# Supplementary Note: Sequence Changes in an Antibody Fv Against a DUF4440 Domain-Containing Protein

The target was a DUF4440 domain-containing protein from Bacilli; the sequence shown may be one domain of it. The binder was an antibody Fv, with a heavy chain (HC) and a light chain (LC).

Target sequence: MIDYEILHLKNEYRVNGDYIKVLHPDFREIGASGRMTTMSDYHGLKLPPSDLEVLDYKVTELSEGCRLSTYTLVDKMDGRKTNRSSIWVTYDNDWKMIFHQGTVVN

Starting binder, HC and LC: VH: QVQLQQSGPELVRPGVSVKISCKGSGYISTNFIMHWVKQSHAKSLEWIGVFDTQDDKINYNQKFKGRATMTVDKSSSTAYMELARLTSEDSAIYYCARVIVLDLVGYYSMYWGQGTSVTVSS VL: DIVLTQSPASLAVSLGQRATISCRASESLISNNYNYLNWFQQKPGQPPKLLISAARYLQSGVPARFIGSGSGTDFSLNIHPVEEDDTAMYFCQQYFKLPVTFGGGTKLEIK

Predicted complex (target, then binder):
């Protein structure tokens, strides 16, 4: 799963908008800000570059074709940390993220 | 690519209302946060209020509450701010600013309209 | 209301040197390691442009010579090296509590 997870974190995918390709059509998110977003909210957006590091990446198979990932994301620009969770499902012979949640770490 | 186009300049007399429009393009989602900001003659910036389209919640600066009315037409991607009972002290440039908050891939983005000049004179 | 005090009100800096702009908040702007402070640039005849969010997060298309720092109540914007295109007003802004408030602005000129 980590190879799929890092695709939406890599600057080349963020700045050209390709990060959206890892998202399931029914994607939903609860952000670290508390804001709820969907697939359509990301459509057409190119994002600024960042310097992100993934720590303590863990995967749990919930059922066949359904996996939960959890990790800590460090923004190396200021050391800010968030704990992240993603639900990945098989879709169209690939893995797609159907849910994402971020929580700020004190 | 995200662009905000505001309505043109207004020259009005004291006591009337003005309604400023702010039309968005280049972003198809109706999920955004719209701020309105006043910039007076001293170049000072003053927040008027915010409209969150996710829950249609509005927060006004107390200084403008009761005079300012903010609305959004999601089908046309157009926000409006109406300011009533104008005085010469309301002569300023008024900006709309759209905030898009996306936590998956970053923090947030902010886009500003070009500004609408309002002149209140006799 | 949270008051933001910027200093200096105006500064003139030689091309290639460092400009330092300070912003002090009347209350702490930090919660959960997030500082609710933005920096804006406004060139003559243009709307404000967001340079830095959350005290230090550089926005897309903003050169790396713009550096935000500080935490809690004391923040700074550093521009190094200063270029001719940097002539503008600079504002800090807090969004920790409503109403959203701005600093009084700092005029930067290249001498």
């Amino acid at each position: 799963m980590i190879d799929y997870e890092i695709l939406h974190l890599k600057n080349e995918y963020r700045v050209n908008g390709d990060y959206i390709k890892v998202l399931h059509p029914d994607f939903r998110e609860i952000g670290a800000s508390g804001r709820m977003t969907t697939m359509s909210d990301y459509h057409g957006l190119k994002l600024p570059p960042s310097d992100l590091e993934v720590l303590d990446y863990k995967v749990t198979e919930l059922s066949e074709g359904c996996r939960l990932s959890t990790y800590t994301l460090v923004d190396k620009m200021d050391g800010r940390k968030t704990n992240r969770s993603s639900i990945w499902v098989t879709y169209d012979n690939d893995w797609k993220m159907i849910f994402h949640q971020g929580t700020v770490v004190n | 690519q995200v662009q905000l186009q505001q309505s043109g300049p207004e020259l009005v007399r004291p006591g009337v209302s003005v309604k400023i429009s702010c039309k968005g393009s280049g972003y198809i989602s109706t999920n955004f946060i719209m701020h309105w900001v006043k910039q007076s003659h001293a170049k000072s910036l003053e927040w008027i209020g915010v409209f969150d389209t996710q829950d249609d919640k509005i927060n006004y600066n107390q200084k403008f509450k009761g005079r300012a009315t903010m609305t959004v037409d999601k089908s046309s991607s157009t926000a409006y701010m109406e300011l009533a009972r104008l005085t010469s002290e309301d002569s300023a440039i008024y900006y709309c600013a759209r905030v898009i908050v996306l936590d998956l891939v970053g923090y947030y983005s902010m886009y500003w309209g070009q500004g609408t000049s309002v002149t209140v004179s006799s | 209301d949270i008051v933001l005090t910027q200093s200096p009100a105006s500064l003139a800096v030689s091309l290639g040197q460092r400009a330092t702009i300070s912003c002090r908040a009347s209350e702490s702007l930090i919660s959960n390691n997030y500082n609710y402070l933005n920096w804006f640039q406004q060139k003559p005849g243009q709307p404000p442009k967001l340079l830095i969010s959350a005290a230090r997060y550089l926005q897309s298309g903003v050169p790396a010579r713009f550096i935000g720092s500080g935490s809690g109540t004391d923040f700074s914007l550093n521009i190094h090296p200063v270029e001719e295109d940097d002539t503008a007003m600079y504002f800090c802004q807090q969004y920790f509590k409503l109403p959203v408030t701005f600093g009084g602005g700092t005029k930067l000129e290249i001498k």

Residue numbers run sequentially along each chain as shown, not by an antibody numbering scheme. The structures and binding outcomes described here were all computed; none was measured.

The site on the target combined several surfaces. Target R35, on a strand, lay near D41 on a helix. A largely nonpolar pocket was lined by target L23, F27, Y42 and M97, with H8 and H100 beside them. Target L45, L47 and P48 formed a greasy loop, and target D75 and D78 made an acidic patch near G79 and R80.

In the starting model, CDR-H1 and CDR-H2 sat over target R35 and D41, with HC D52 in a salt bridge to R35. CDR-H3 reached further in, placing HC L104 in the pocket. On the light chain, N32 contacted target V104 and N106, while Y57 met the acidic patch. Each candidate below was built on the current lead, meaning the best design up to that point.

## 1. HC S29→D + LC Y34→F

HC S29, in CDR-H1, hydrogen-bonded to target D41 and packed against it. LC Y34, in CDR-L1, made only marginal contact with target R80.

The S29→D + Y34→F candidate was scored against the current lead, and its predicted binding was judged worse. The starting design remained the lead.

Neither new side chain could be placed reliably in the model, so the replacement contacts are unknown. A likely factor was charge: S29→D set an acid near the acidic target D41. The pair was tested together, however, so the loss cannot be assigned to either mutation.

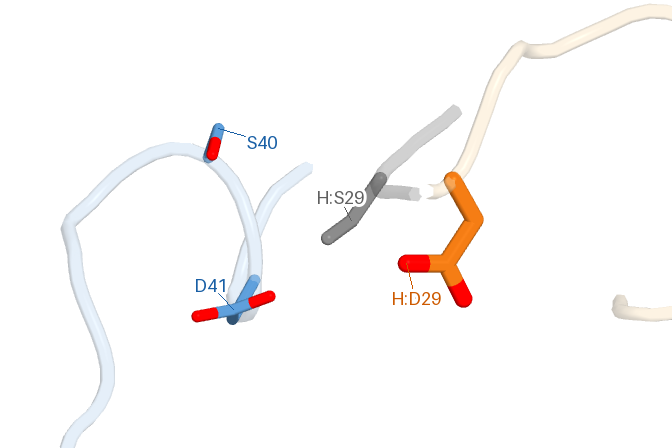
HC S29→D, with the old side chain in gray, the new one in orange and target residues S40 and D41 in blue. Only one of the repeated predictions is pictured each time, with dashes for its possible hydrogen bonds; a bond that most other predictions lack is treated as absent in the text.

## 2. HC N31→L

HC N31, also in CDR-H1, was a hub of polar contact. Its side chain hydrogen-bonded to target R35, to D41 and to the backbone of M36, and it packed on D41.

With N31→L, predicted binding weakened, and the lead was unchanged.

The model gave no dependable position for L31. The probable reason is lost polarity: leucine's side chain cannot form hydrogen bonds, so it could not replace those made by asparagine.

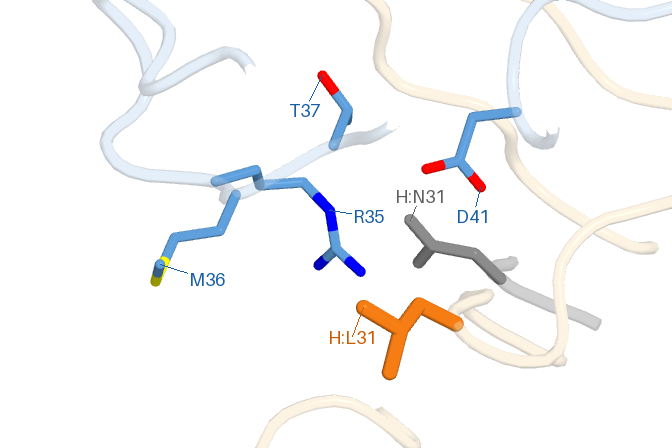
HC N31→L, shown with target residues R35, M36, T37 and D41.

## 3. HC Q54→Y + HC G106→S

HC Q54, in CDR-H2, packed on target R35 and hydrogen-bonded to the backbone of M36. HC G106, in CDR-H3, only grazed target R14.

For the Q54→Y + G106→S candidate, predicted affinity for the target rose relative to the current lead. Both mutations were carried forward.

Y54 packed on target R35 and T37 and hydrogen-bonded to D41. S106 made slight contacts with target R14, L52, L73 and R84. The gain came despite a cost, since HC N31 lost its hydrogen bonds to target R35, D41 and the M36 backbone. The larger aromatic side chain at 54 may have compensated by covering more of the target, but the share owed to G106→S is unknown.

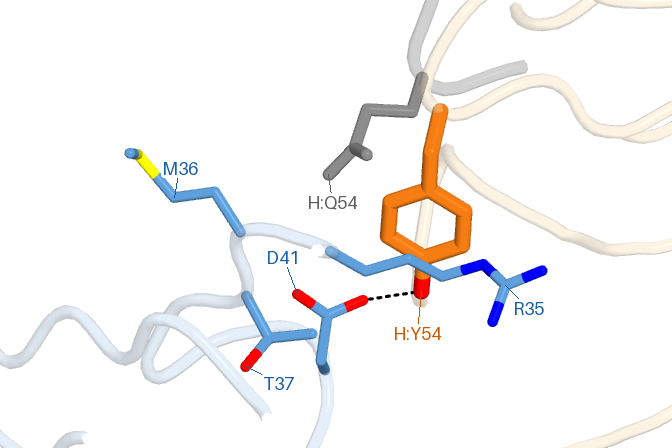
HC Q54→Y, shown with target residues R35, M36, T37 and D41.

## 4. HC D103→Q + HC L104→H

Both positions lie in CDR-H3. The HC D103 side chain packed on target G31 and hydrogen-bonded to the backbone of A32, while its own backbone hydrogen-bonded to R84. HC L104 packed on target H8, Y42, M97 and H100, with backbone hydrogen bonds to E29 and Y42.

The D103→Q + L104→H candidate was compared with the current lead, and its binding was predicted to be worse. Neither mutation was kept.

Q103 retained G31 and the backbone bond to R84 but lost the bond to the A32 backbone. H104 gained a hydrogen bond to target H8 and touched F27 and E29, yet no longer packed on Y42. Its backbone bonded to E29 and R84. On the light chain, N32 newly packed on target N106 and N33 on R80. A polar side chain in a largely nonpolar pocket may have been unfavorable, though the two mutations were not separated.

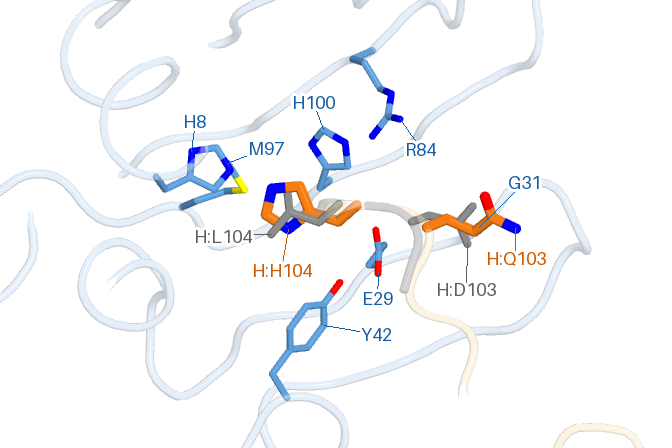
HC L104→H and D103→Q, shown with target residues H8, E29, G31, Y42, R84, M97 and H100.

## 5. HC D52→W

HC D52, in CDR-H2, formed a salt bridge with target R35.

With D52→W, predicted binding weakened sharply, and the lead stayed as it was.

W52 had no trustworthy placement in the model. The mutation removed the negative charge paired with target R35 and introduced a much larger side chain; the lost charge pairing is the simplest explanation for the drop.

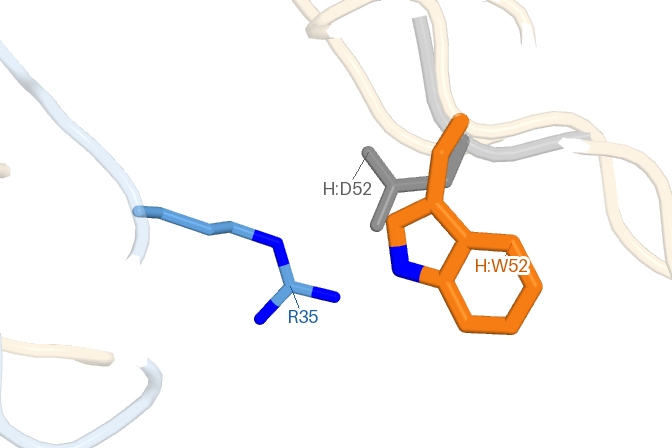
HC D52→W, laid onto the earlier design's pose, with target residue R35.

## 6. HC I28→L + HC V101→E

HC I28, in CDR-H1, packed on target H43. HC V101, in CDR-H3, had packed on target R35 in the starting design but had no steady target contact in the current lead.

For the I28→L + V101→E candidate, predicted affinity for the target rose above that of the current lead. Both mutations became part of the new lead.

L28 kept its packing on target H43, while E101 formed a salt bridge with R35. HC D103 also packed on target A32 and LC N33 on R80, whereas the HC L104 backbone lost its bond to Y42. The new opposite-charge pair at E101 is the likelier source of the gain, although I28→L was never tested alone.

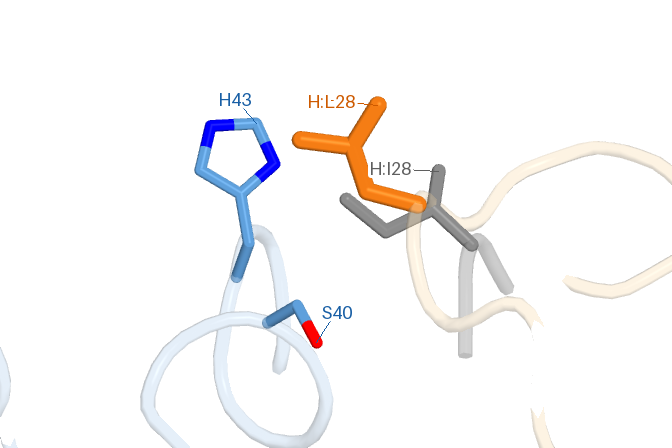
HC I28→L, shown with target residues S40 and H43.

## 7. HC L104→I + HC S106→A

In the current lead, HC L104 packed on target H8, Y42, M97 and H100, and its backbone bonded to E29 and R84. HC S106 made slight contacts with target R14, L52, L73 and R84.

The L104→I + S106→A candidate was set against the current lead, and its predicted binding was judged far worse. Both mutations were dropped.

I104 kept all four packing partners and added F27 and E29, but its backbone bond to R84 disappeared. A106 made only slight contact with target R14, and HC D103 no longer packed on A32. These modest changes do not account for so large a loss, nor do they show which mutation mattered more.

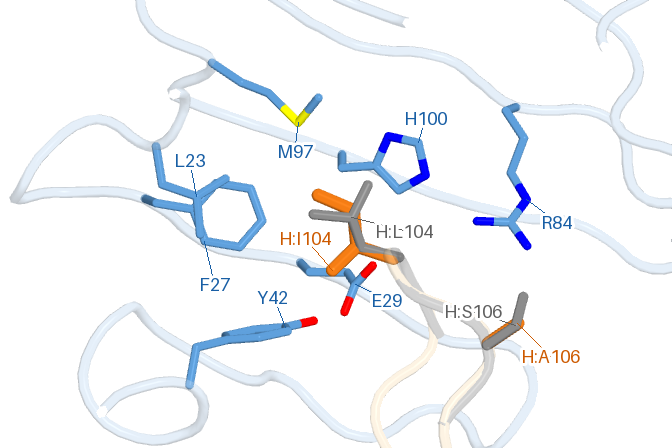
HC L104→I and S106→A, shown with target residues L23, F27, E29, Y42, R84, M97 and H100.

## 8. HC L102→I + LC L58→I

HC L102, in CDR-H3, packed on target T37, D41 and Y42. LC L58, in CDR-L2, made marginal contact with target P48.

With L102→I + L58→I, predicted binding weakened greatly, leaving the lead in place.

I102 packed on target D41, Y42 and L45, giving up T37, while I58 still only brushed P48. The HC L104 backbone gained a hydrogen bond to target H8, and HC V105 packed on H8. The contacts offer no clear explanation for the size of the drop.

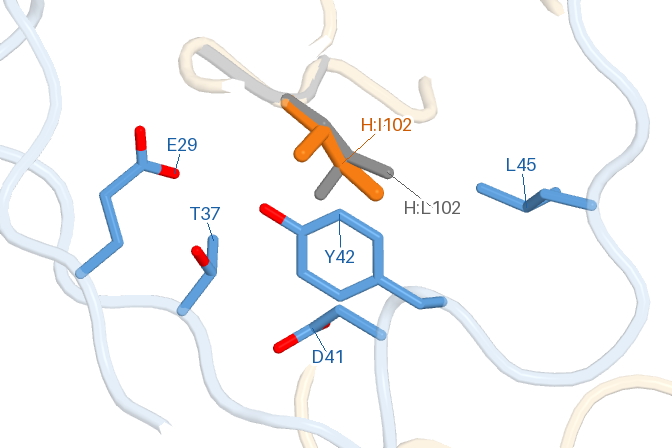
HC L102→I, shown with target residues E29, T37, D41, Y42 and L45.

## 9. HC L102→Y + HC L104→K

The same two CDR-H3 leucines were in place: HC L102 on target T37, D41 and Y42, and HC L104 in the pocket with H8, Y42, M97 and H100, its backbone bonded to E29 and R84.

For the L102→Y + L104→K candidate, predicted affinity for the target fell far below that of the current lead, which was retained.

The model could not settle either new side chain. Burying lysine's positive charge in a mostly nonpolar pocket would be costly and may have contributed, but the effect of L102→Y cannot be separated from it.

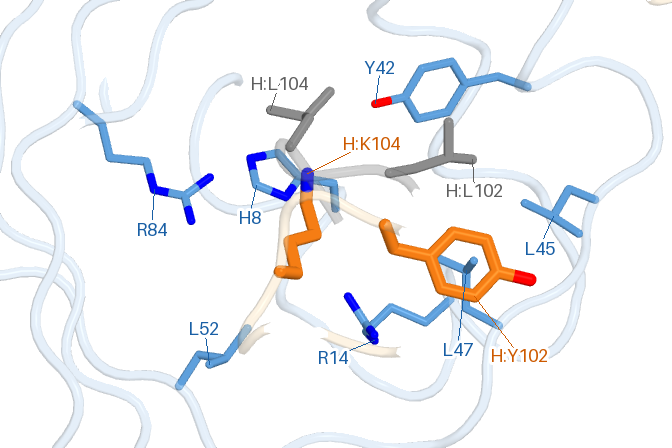
HC L104→K and L102→Y, laid onto the earlier design's pose, with target residues H8, R14, Y42, L45, L47, L52 and R84.

## 10. HC L104→I + HC Y107→L

HC L104 held the pocket contacts already described. HC Y107, near the end of CDR-H3, packed on target L45, L47 and P48.

The L104→I + Y107→L candidate was measured computationally against the current lead, and its predicted binding was judged far worse. Neither mutation was adopted.

I104 packed on target H8, E29, Y42, M97 and H100, and its backbone bonded to E29 and Y42 instead of E29 and R84. L107 kept only L47. Elsewhere, HC S29 packed on target S40 and HC I100 on L45. The smaller, non-aromatic side chain at 107 covered less of the greasy loop, a plausible part of the loss alongside any effect of L104→I.

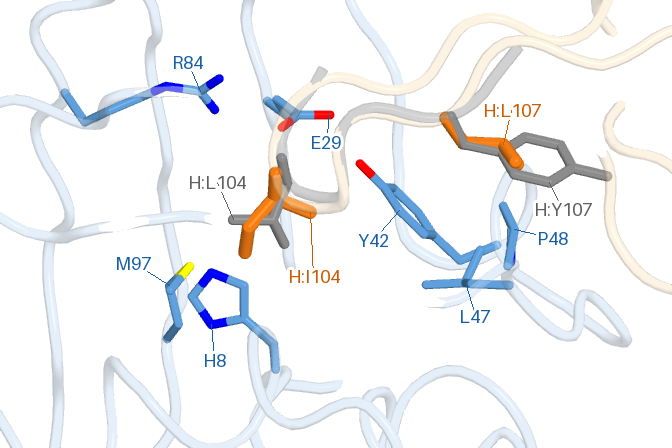
HC L104→I and Y107→L, shown with target residues H8, E29, Y42, L47, P48, R84 and M97.

## 11. HC L102→P + HC Y107→L

HC L102 packed on target T37, D41 and Y42, and HC Y107 on L45, L47 and P48.

With L102→P + Y107→L, predicted binding weakened by a wide margin, and the lead did not change.

No reliable arrangement emerged for P102 or L107. Proline restricts the backbone and could have disturbed the loop, but the two mutations were not tested apart.

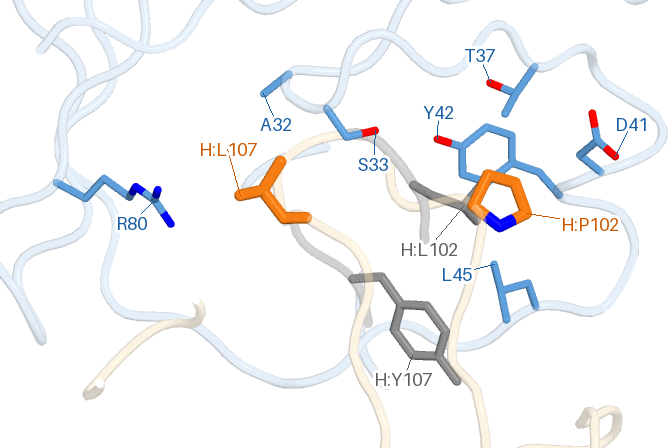
HC L102→P and Y107→L, shown with target residues A32, S33, T37, D41, Y42, L45 and R80.

## 12. HC L102→V

This candidate changed HC L102 alone, with its packing on target T37, D41 and Y42.

For the L102→V candidate, predicted affinity for the target stayed about level with the current lead. The lead kept L102.

V102 packed on target D41 and Y42 but not T37. HC I100 gained packing on L45, and new backbone hydrogen bonds ran from HC D103 to target E29 and from HC L104 to Y42. Valine is smaller than leucine but still nonpolar, which may be why the change was tolerated.

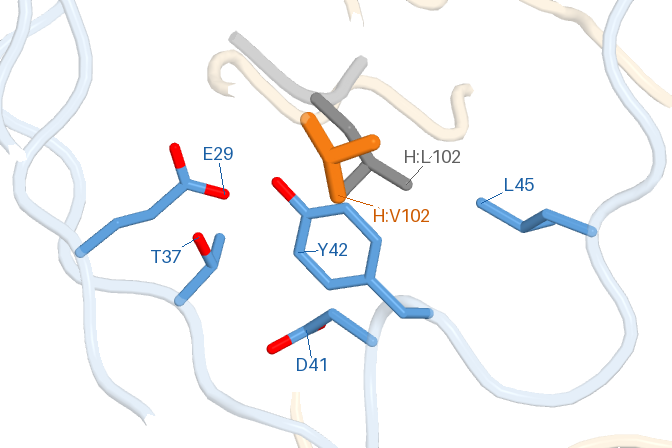
HC L102→V, shown with target residues E29, T37, D41, Y42 and L45.

## 13. LC Y57→K

LC Y57, in CDR-L2, hydrogen-bonded to target D75 and D78 and packed on D75, M77 and D78.

The Y57→K candidate was scored against the current lead, and its predicted binding was judged better. K57 was carried forward.

K57 formed salt bridges with both target D75 and D78 while packing on M77 and D78. HC Y27 regained its contacts with D41, including a hydrogen bond to the D41 backbone, and HC S106 hydrogen-bonded to D75. In exchange, HC L102 lost T37, LC N33 lost R80 and LC R56 lost M77. A positive charge facing two acids is the natural explanation for the gain.

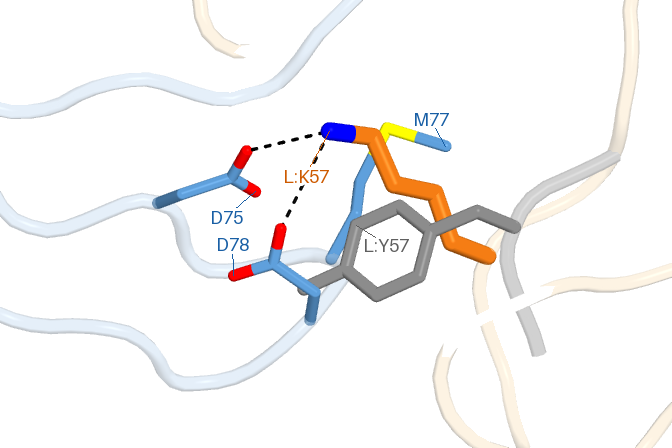
LC Y57→K, shown with target residues D75, M77 and D78.

## 14. LC Y34→F

LC Y34, in CDR-L1, now packed on target D78 and R80.

With Y34→F, predicted binding held roughly steady, and the lead kept Y34.

F34 packed on the same two residues. The tyrosine hydroxyl had made no hydrogen bond to the target in the model, so its removal probably cost little.

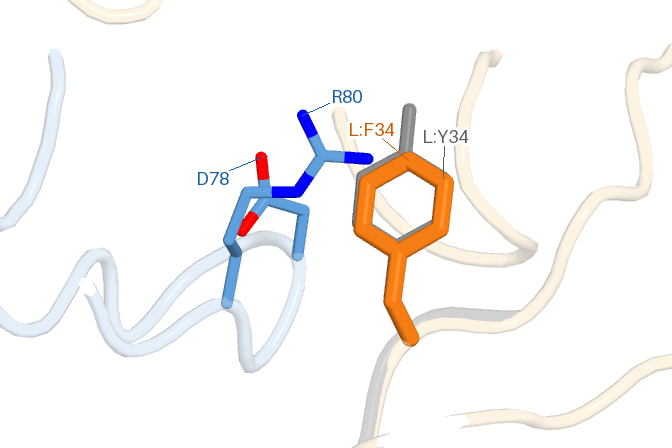
LC Y34→F, shown with target residues D78 and R80.

## 15. HC S106→V

HC S106, in CDR-H3, hydrogen-bonded to target D75 in the current lead.

For the S106→V candidate, predicted affinity for the target remained about equal to that of the current lead, and S106 was retained.

V106 gave up the hydrogen bond and packed on target L52. LC R56 gained packing on D78, while LC N33 lost its bond to the G79 backbone and LC Y36 its bond to R80. The new nonpolar contact may have offset the lost polar ones.

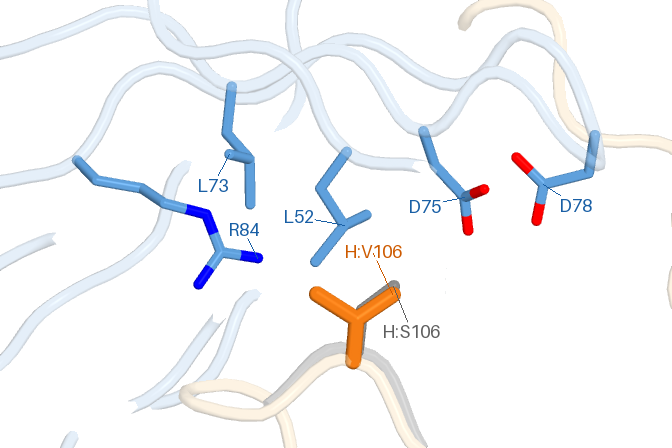
HC S106→V, shown with target residues L52, L73, D75, D78 and R84.

## 16. LC K57→L

LC K57 held its salt bridges to target D75 and D78 and packed on M77 and D78.

The K57→L candidate was weighed against the current lead, and its binding was predicted to be worse. K57 stayed.

L57 still packed on target M77 and D78, but both salt bridges were gone. HC L102 regained T37 and LC R56 packed on D78, while HC S106 lost D75, LC Y34 lost D78 and LC Y36 lost R80. With similar packing at 57 itself, the missing positive charge is the likeliest cause.

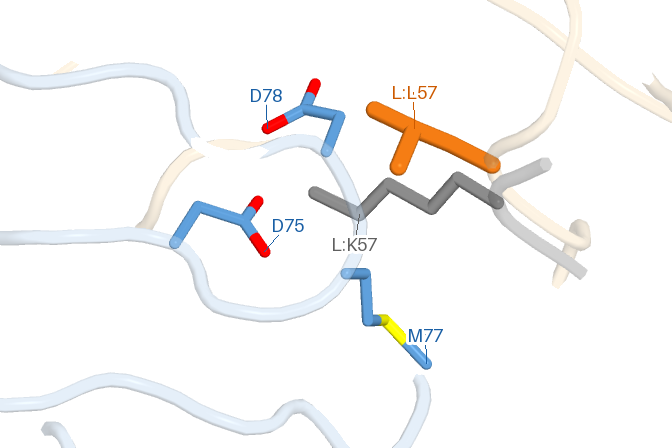
LC K57→L, shown with target residues D75, M77 and D78.

## The final design

The best design was the lead that emerged from candidate 13. It carried HC I28→L, Q54→Y, V101→E and G106→S, together with LC Y57→K, and was predicted to bind far better than the starting design.

Final binder, HC and LC: VH: QVQLQQSGPELVRPGVSVKISCKGSGYLSTNFIMHWVKQSHAKSLEWIGVFDTYDDKINYNQKFKGRATMTVDKSSSTAYMELARLTSEDSAIYYCARVIELDLVSYYSMYWGQGTSVTVSS VL: DIVLTQSPASLAVSLGQRATISCRASESLISNNYNYLNWFQQKPGQPPKLLISAARKLQSGVPARFIGSGSGTDFSLNIHPVEEDDTAMYFCQQYFKLPVTFGGGTKLEIK

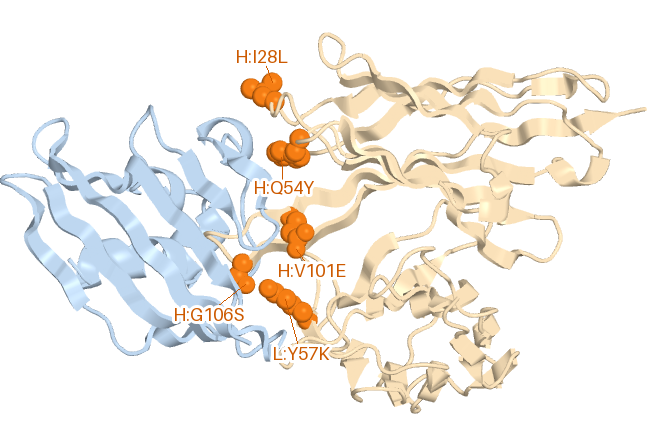
The whole final complex, with the target in pale blue, the binder in pale orange and the side chains that differ from the start as orange spheres.

## What this target wants from a binder

The predictions favor acids around target R35. HC D52 paired with it throughout, and replacing D52 with tryptophan was strongly unfavorable. E101 added a second acidic partner and, in the final model, also reached target R80. Y54 suited the same area through contacts with R35, T37 and D41, although it arrived together with G106→S.

The acidic patch at target D75 and D78 favors a positive charge from the light chain. This is the best-isolated lesson: at LC 57, lysine was predicted to be better than tyrosine, and leucine worse than lysine.

The pocket around target H8, Y42, M97 and H100 appears to want leucine at HC 104. Histidine, isoleucine and lysine all accompanied predicted losses, but always beside another mutation. Next to it, HC 102 tolerated valine as well as leucine; isoleucine, tyrosine and proline appeared only in losing pairs. HC Y107 seems worth keeping for its aromatic cover over target L45, L47 and P48, with the same caution about paired mutations.

Other positions were more permissive or less certain. LC 34 accepted phenylalanine, and HC 106 accepted serine or valine. HC N31 should not be swapped for leucine on this evidence, though that was tested before Y54 took over some of its surroundings. Overall, the predictions advise against removing the charges that face R35 or the D75 and D78 patch, against placing polar or charged side chains in the pocket, and, more tentatively, against adding an acid at HC 29 beside target D41.